Shaping an antibody Fv against an Fe-S oxidoreductase

The binder covered a helix, a short strand and adjoining loops of an Actinomycetes Fe-S oxidoreductase, a surface mixing positive charges with polar, acidic and nonpolar groups. All structures here were modeled, so read every effect on binding as a prediction rather than a measurement.

Target sequence: MPASIRPLHPSRPERAAAWLVRGVVAVPGLRRLLLWPVVARPGFWFATAAGFLWGTLLLGRHRRSHGLHVIHQLPRWAFGRGGTTIGAVYLTRDGLGDRVLTHEAVHKQQWRRYGLSLPILYLAAGRVALTNRFEVEAGLRDGGYL

Starting Fv, numbered sequentially along each chain: VH: DVQLQESGPSLVKPSQTLSLTCSVTGDSSNFIFFSWIRKFPGNRLEYMGYVETDGDASYNPSLKSRISITRDTSKNQYYLDLNSVTTEDTATYYCANPYYGYWGQGTLVTVSA VL: DIVLTQSPATLSVTPGNSVSLSCRASQSIYTNLHWYQQKSHESPRLLIKAASELMSGIPSRFSGSGSGTDFTLSINSVETEDFGMYFCQQSYTDNSTFGGGTKLEIK

Predicted structure:
């Protein structure tokens, strides 16, 4: 068996994201600039505002939990099961369990650290949750290992 | 393993600020929240609030005008400041990470003239 | 605020018998309810997380059930070390609250 285990062929968006990440890493200092809090924090606040607006326009119910602004009871026609965290906002139909909210609170910390770079870095890390470092970080803190 | 320990004065006069420190030892790298909880005489527990590892805090609305929870990451310490105390603030104070079930031993603080 | 009402306030039991402790929330909190044991002069000990998840190191005679507004902590074959106070806590909102407690005592 070759020395690497590779997923089945990455999609075009994943290849593009990986190419972009490689290009950024190749430029001295650019990675540090993009992750600098003065750059990342405005991206985080923009994402938070976008998530808040999205959930409000879908007439979701608002509450605060686990450090997140949770917008739930989103309509079935606009949202499948599960949820997503955008900035500090967790959008869900009915995913309100303690484990899920703890997992999503880690994604808020990732948004705060990486700003608008997070979606690109997430996509470049691949679609398999078990090997995507952002999902591993969020899953480990949720206690699935224990 | 992780250990939490409260420290600070055991006696505070009314109208002063109660200041407590929680010292954390062991591997707490997976903790997101650090909480302060107090137990009044008569076995009533009150959640006072928490601070996140990134510095954001959330407080019990009944305390919001007089409470501050902060952290010092270089010392791995978490602080409770409660202003303008009265005798009704007499309680045993705990620092905790409730999600993982870690609690300090508690420290009794008495507020009296 | 979400009010948690625990019943009974005191429960007397002979060791070896089984008991159930109740916690009722004033609104739906899904499964965001946790059970603690606290003995005299000790810190609370987390027994059950998220309504039904038994914590590591807690004897298997403890179990939790329920969702929404009604929750139960069950202890099969109570042992003498189990006597003390039991509290429920909700984490559904950032303004977390505790129940008033149930005292488990020897009959």
């Amino acid at each position: 068996m070759p020395a690497s285990i590779r997923p089945l062929h990455p999609s075009r968006p994943e290849r593009a994201a990986a190419w972009l990440v490689r290009g950024v890493v190749a430029v001295p200092g650019l990675r540090r600039l993009l992750l600098w809090p003065v750059v990342a924090r405005p991206g985080f606040w923009f994402a938070t505002a976008a998530g808040f607006l999205w959930g409000t326009l879908l007439l979701g119910r608002h509450r605060r939990s686990h450090g997140l602004h949770v917008i739930h009871q989103l309509p079935r026609w606009a949202f499948g099961r599960g949820g997503t965290t955008i900035g500090a906002v967790y959008l869900t139909r009915d995913g309100l369990g303690d484990r899920v909210l703890t997992h999503e609170a880690v994604h808020k910390q990732q948004w705060r650290r990486y700003g608008l770079s997070l979606p690109i870095l997430y996509l470049a890390a691949g679609r398999v949750a078990l090997t995507n470092r952002f999902e591993v970080e969020a899953g480990l803190r949720d206690g699935g290992y224990l | 393993d992780v250990q939490l320990q409260e420290s600070g004065p055991s006696l505070v006069k009314p109208s002063q600020t109660l200041s407590l420190t929680c010292s954390v030892t062991g591997d707490s790298s997976n903790f997101i929240f650090f909480s302060w909880i107090r137990k009044f005489p008569g076995n009533r527990l009150e959640y006072m609030g928490y601070v996140e590892t990134d510095g954001d805090a959330s407080y019990n609305p009944s305390l919001k005008s007089r409470i501050s929870i902060t952290r010092d990451t270089s010392k791995n310490q978490y602080y409770l400041d409660l202003n303008s105390v009265t005798t009704e603030d007499t309680a045993t104070y705990y620092c905790a990470n409730p999600y993982y079930g870690y609690w300090g031993q508690g420290t009794l603080v008495t507020v009296s003239a | 605020d979400i009010v948690l009402t625990q019943s009974p306030a005191t429960l007397s039991v002979t060791p070896g018998n089984s008991v159930s402790l109740s916690c009722r929330a004033s609104q739906s909190i899904y499964t965001n309810l946790h059970w603690y044991q606290q003995k005299s002069h000790e810190s609370p000990r987390l027994l059950i997380k998220a309504a039904s998840e038994l914590m590591s190191g807690i004897p298997s005679r403890f179990s939790g059930s329920g969702s929404g507004t009604d929750f139960t902590l069950s202890i099969n074959s109570v042992e003498t070390e189990d006597f003390g106070m039991y509290f429920c806590q909700q984490s559904y909102t950032d303004n977390s609250t505790f129940g008033g407690g149930t005292k488990l005592e020897i009959k």

The first mutant combined heavy-chain Tyr100Trp with light-chain Tyr92Glu. Tyr100 had no lasting target contact, while Tyr92 lay against target Arg63 and hydrogen-bonded to it and Ser65. The pair was computed to be strongly unfavorable, with no reliable binding pose. Glutamate may have poorly replaced the ring's packing surface.

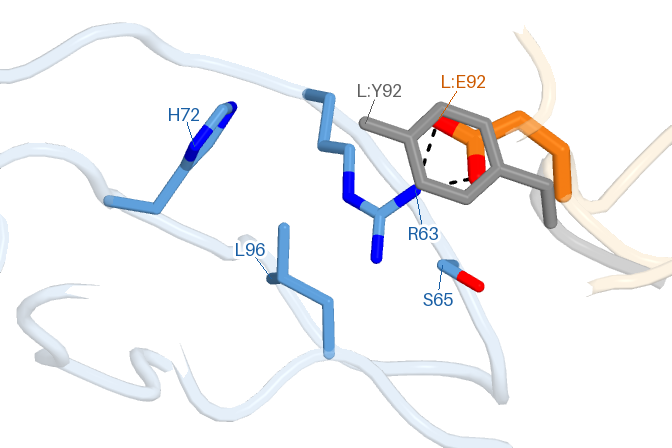
Light-chain Tyr92Glu by target Arg63 and Ser65, with the old side chain gray, the new orange and the target blue. In every panel, a dashed line is a polar contact in that particular model; the text goes by what most predictions agree on, which may be fewer bonds.

Light-chain Tyr92Glu was next paired with heavy-chain Tyr50Gln, replacing a hydrogen-bond partner of the target's Gly67 backbone. The computed effect was again very unfavorable, and the pose uncertain. Suspicion fell on the shared glutamate, although it was never tested alone.

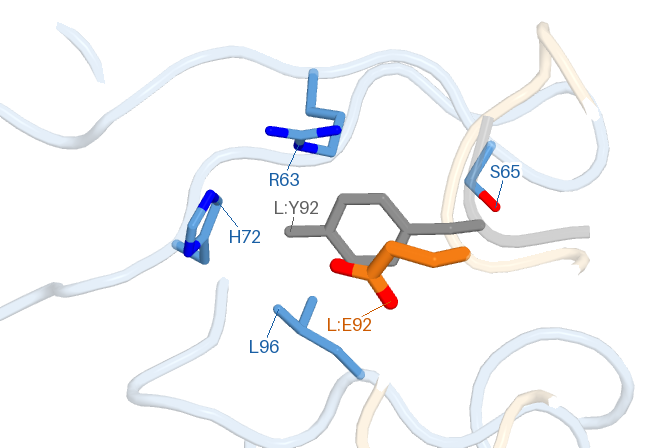
Light-chain Tyr92Glu near target Arg63, Ser65 and Leu96.

Light-chain Asn32Lys and Asp94Leu came next. Asn32 had hydrogen-bonded to the target backbone at Leu96 and Asp98; Asp94 had done so at His66 and Gly67 and salt-bridged Arg64. This mutant was computed to be highly unfavorable. No dependable pose emerged, plausibly because two sets of short polar links were disrupted.

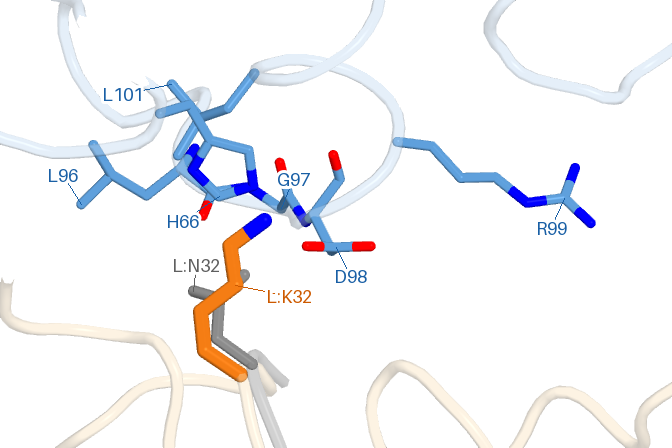
Light-chain Asn32Lys, overlaid on the earlier pose, near target Leu96 and Asp98.

Light-chain Glu53Ile and Asp94Glu altered the salt-bridge partners of target Arg99 and Arg64, respectively. Together they were computed to be neutral, so the starting design remained the current lead. Ile53 rested against Arg99, and Glu94 kept its bridge but lost the backbone bonds. New contacts with target Asp98 may have compensated.

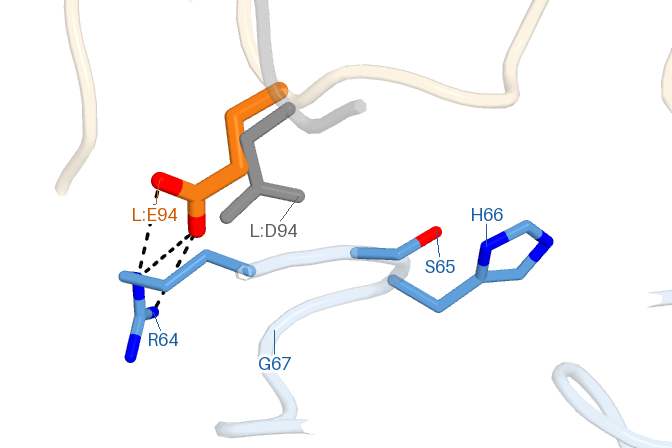
Light-chain Asp94Glu beside target Arg64 through Gly67.

Heavy-chain Phe34Trp and Tyr99His replaced a ring without steady target contact and a tyrosine touching target Asp98, Thr102 and Asp142. The mutant was computed to be favorable and became the current lead, carrying both swaps forward. His99 touched only Thr102, and Trp34 still had no steady partner. Nearby, heavy-chain Ile32 reached target Gln109, and light-chain Thr31 and Ala50 reached target Asp98, while other contacts disappeared. The loops may have settled differently, but the contacts did not clearly explain the gain.

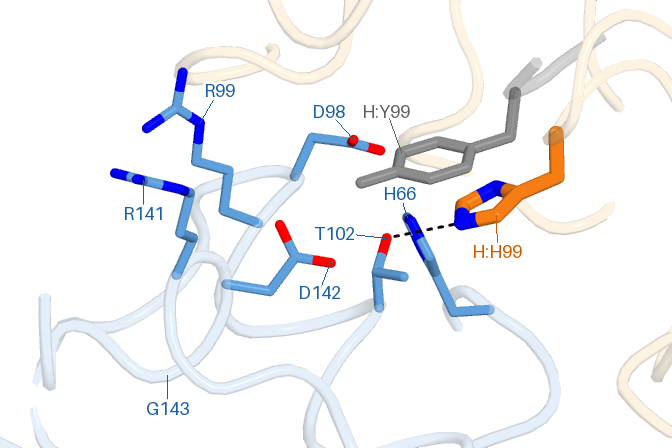
Heavy-chain Tyr99His near target Asp98, Thr102 and Asp142.

Heavy-chain Glu52Tyr and Asp54Trp faced the target helix, where Glu52 had bonded to Lys108 and Gln109, and Asp54 had salt-bridged Arg112. The swaps were computed to be strongly unfavorable, leaving no trustworthy pose. Bulky neutral rings probably suited this positive patch poorly.

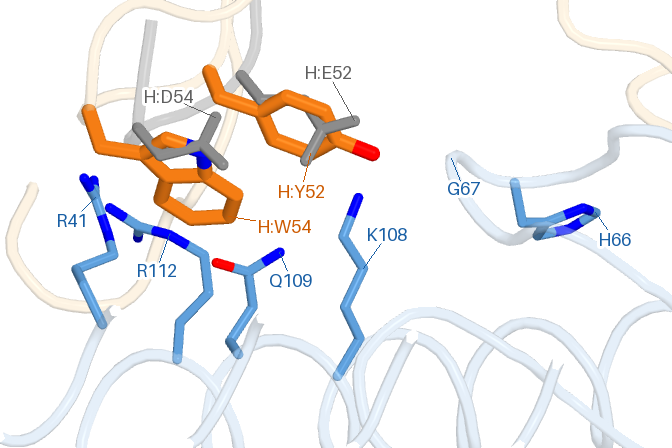
Heavy-chain Glu52Tyr and Asp54Trp, overlaid on the earlier pose, by target Lys108, Gln109 and Arg112.

Light-chain Tyr30Val and Tyr92Val shortened side chains lying against target Leu96 and Arg63. Computed binding was essentially unchanged, and neither swap was kept. Val30 still touched Leu96, while Val92 lost Arg63 but retained its backbone bond to target Ser65. Apparently neither ring was indispensable.

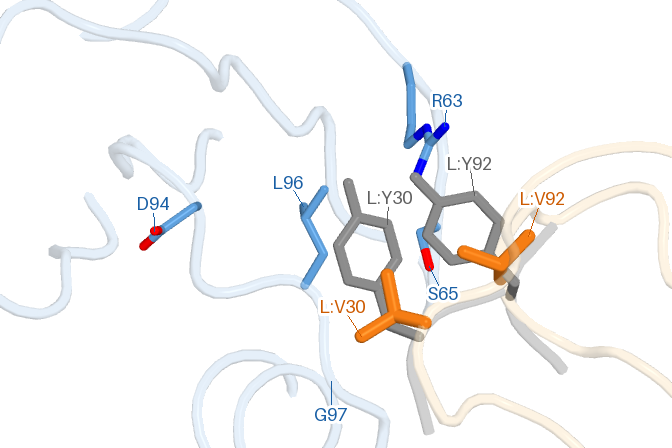
Light-chain Tyr30Val and Tyr92Val near target Arg63, Ser65 and Leu96.

Light-chain Asn32Tyr and Tyr92Asn changed the amide bonded to the target's Leu96 and Asp98 backbone and the ring against its Arg63. This exchange was computed to be very unfavorable, with no convincing pose. Like lysine earlier, tyrosine may have been too large for position 32, though neither was tested singly.

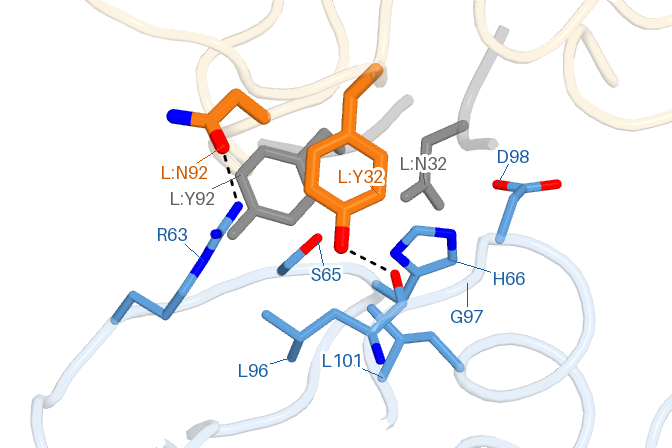
Light-chain Asn32Tyr and Tyr92Asn by target Arg63, Leu96 and Asp98.

Heavy-chain Glu52Trp replaced the partner of target Lys108 and Gln109, while light-chain Thr93Gln changed a residue that only grazed target Arg64 and Ser65. A strongly unfavorable effect was computed, and the binder could not be placed reliably. Both mutants lacking Glu52 had fared badly, suggesting that its charge or size mattered.

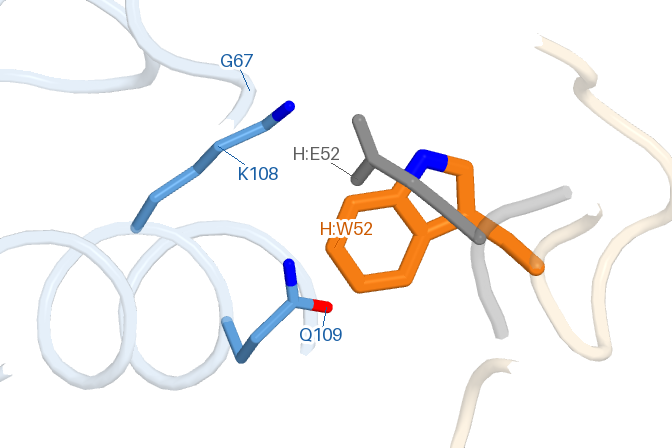
Heavy-chain Glu52Trp, overlaid on the earlier pose, near target Lys108 and Gln109.

Heavy-chain Tyr50Trp and light-chain Tyr92Arg replaced one tyrosine now just brushing target Gly67 and another against target Arg63. They were computed to be highly unfavorable. Trp50 made little contact, and Arg92 brought its positive charge close to Arg63, making repulsion a likely contributor.

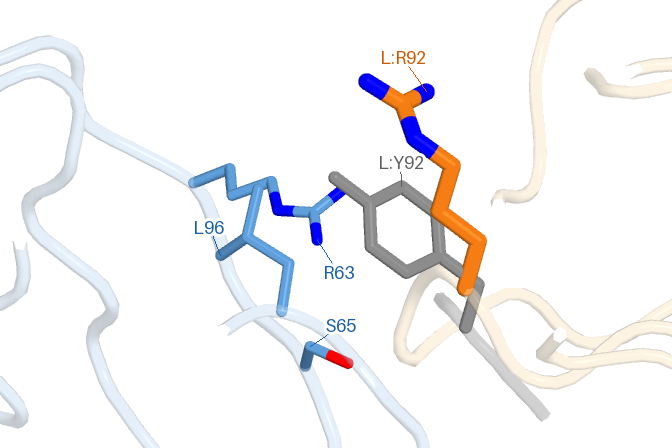
Light-chain Tyr92Arg beside target Arg63.

Light-chain Ala50Val and Asp94Glu enlarged residues touching target Asp98 and Arg64 through Gly67, respectively. The result was computed to be strongly unfavorable. Val50 scarcely reached the target, while Glu94 kept the Arg64 bridge but traded its His66 and Gly67 backbone bonds for one to Ser65. Since Asp94Glu had been tolerated earlier, valine seemed the likelier cause, although the backgrounds differed.

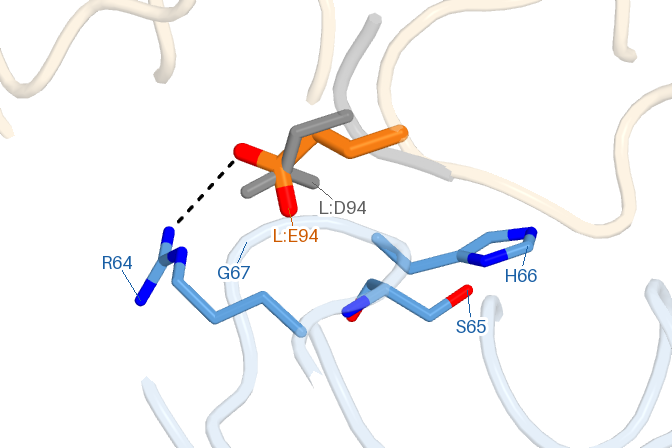
Light-chain Asp94Glu with target Arg64, Ser65, His66 and Gly67.

Heavy-chain Asp54Glu lengthened an acid bridging target Arg112, and light-chain Tyr92Arg again replaced the ring against target Arg63. This combination was computed to be unfavorable. Glu54 touched target Gln109 and Arg112 without a salt bridge, and Arg92 again sat near a like charge. Either change could have contributed.

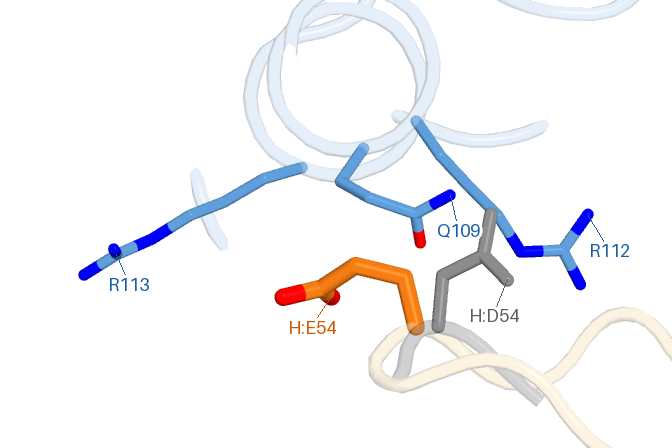
Heavy-chain Asp54Glu by target Gln109 and Arg112, with the old binder overlaid on the new pose.

Light-chain Tyr30Arg and Tyr92Ser revisited the rings against target Leu96 and Arg63. Their computed effect was unfavorable. Arg30 still touched Leu96, and Ser92 hydrogen-bonded to Arg63 without packing against it. Given the tolerated valines, this patch seemed to prefer nonpolar partners.

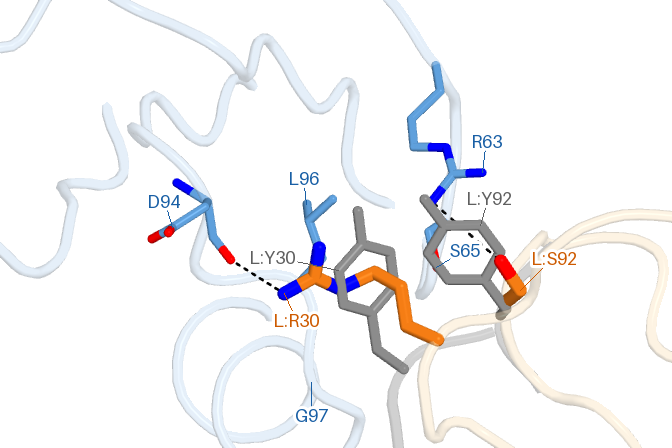
Light-chain Tyr30Arg and Tyr92Ser near target Arg63 and Leu96.

Heavy-chain Asp54Asn neutralized a partner of target Arg112, and light-chain Ser91Thr added a methyl group to a residue bonded to target His66 and Asp98. The mutant was computed to be neutral and was not kept. Asn54 touched Arg112 and hydrogen-bonded to target Gln109, while Thr91 retained only the Asp98 bond. The charge at heavy-chain 54 thus appeared dispensable.

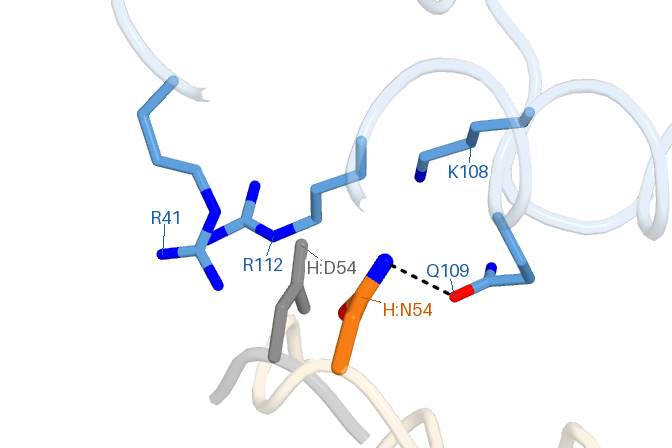
Heavy-chain Asp54Asn beside target Gln109 and Arg112.

Light-chain Tyr92Phe and Thr93Asp changed the tyrosine hydrogen-bonded to target Arg63 and its neighbor skimming target Arg64 and Ser65. Computed to be favorable, both swaps entered the current lead. Phe92 lost that hydrogen bond but nestled against target Leu96 and Leu101 as well as Arg63. Asp93 only grazed target Arg63 and Arg64. Better nonpolar packing, attraction between opposite charges, or both may have helped.

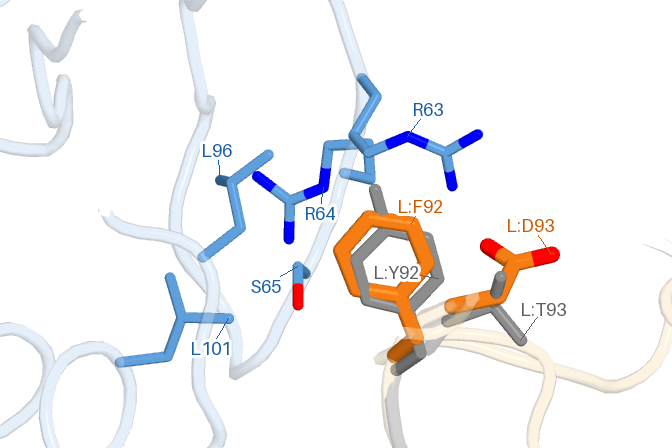
Light-chain Tyr92Phe and Thr93Asp among target Arg63, Arg64, Leu96 and Leu101.

Heavy-chain Ile32Leu and Asp56Glu altered a residue touching target Ala105, Val106 and Gln109 and an acid bridging target Arg112. They were computed to make little difference, and the current lead stood. Leu32 lost only Gln109, and Glu56 switched its bridge to target Lys108, probably preserving similar chemistry.

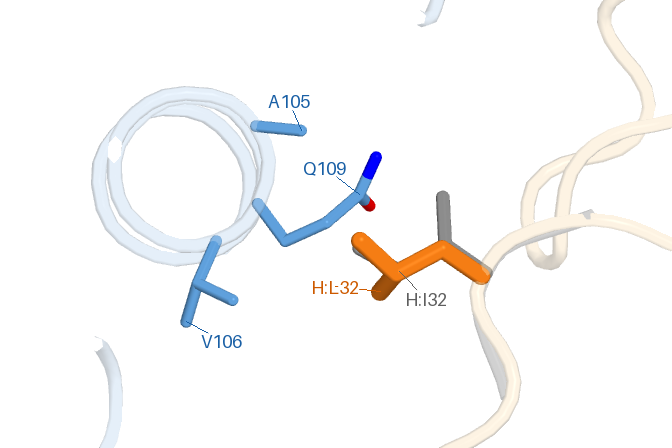
Heavy-chain Ile32Leu near target Ala105, Val106 and Gln109.

The best design carried heavy-chain Phe34Trp and Tyr99His with light-chain Tyr92Phe and Thr93Asp. It was computed to be far more favorable than the start, with moderate confidence in the modeled interface.

Final sequence: VH: DVQLQESGPSLVKPSQTLSLTCSVTGDSSNFIFWSWIRKFPGNRLEYMGYVETDGDASYNPSLKSRISITRDTSKNQYYLDLNSVTTEDTATYYCANPHYGYWGQGTLVTVSA VL: DIVLTQSPATLSVTPGNSVSLSCRASQSIYTNLHWYQQKSHESPRLLIKAASELMSGIPSRFSGSGSGTDFTLSINSVETEDFGMYFCQQSFDDNSTFGGGTKLEIK

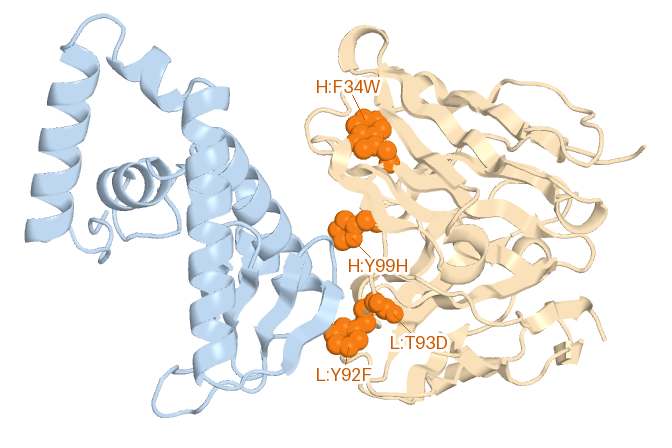
The final complex, with the target pale blue, the binder pale orange and changed side chains as orange spheres.

Overall, the predictions favored acids facing the target's positive charges, notably heavy-chain Glu52 at target Lys108 and light-chain Asp94 at target Arg64, while heavy-chain 54 also accepted asparagine. Around target Asp98 they favored compact residues, namely light-chain Asn32, Ala50 and Ser91. Nonpolar surface suited heavy-chain 32 and light-chain 30 and 92. The preferred combinations, each supported only as a pair, were light-chain Phe92 with Asp93 and heavy-chain Trp34 with His99. With the same caution about paired swaps, the predictions argued against aromatics at heavy-chain 52, larger residues at light-chain 32 and 50, and charged or small polar residues at light-chain 92.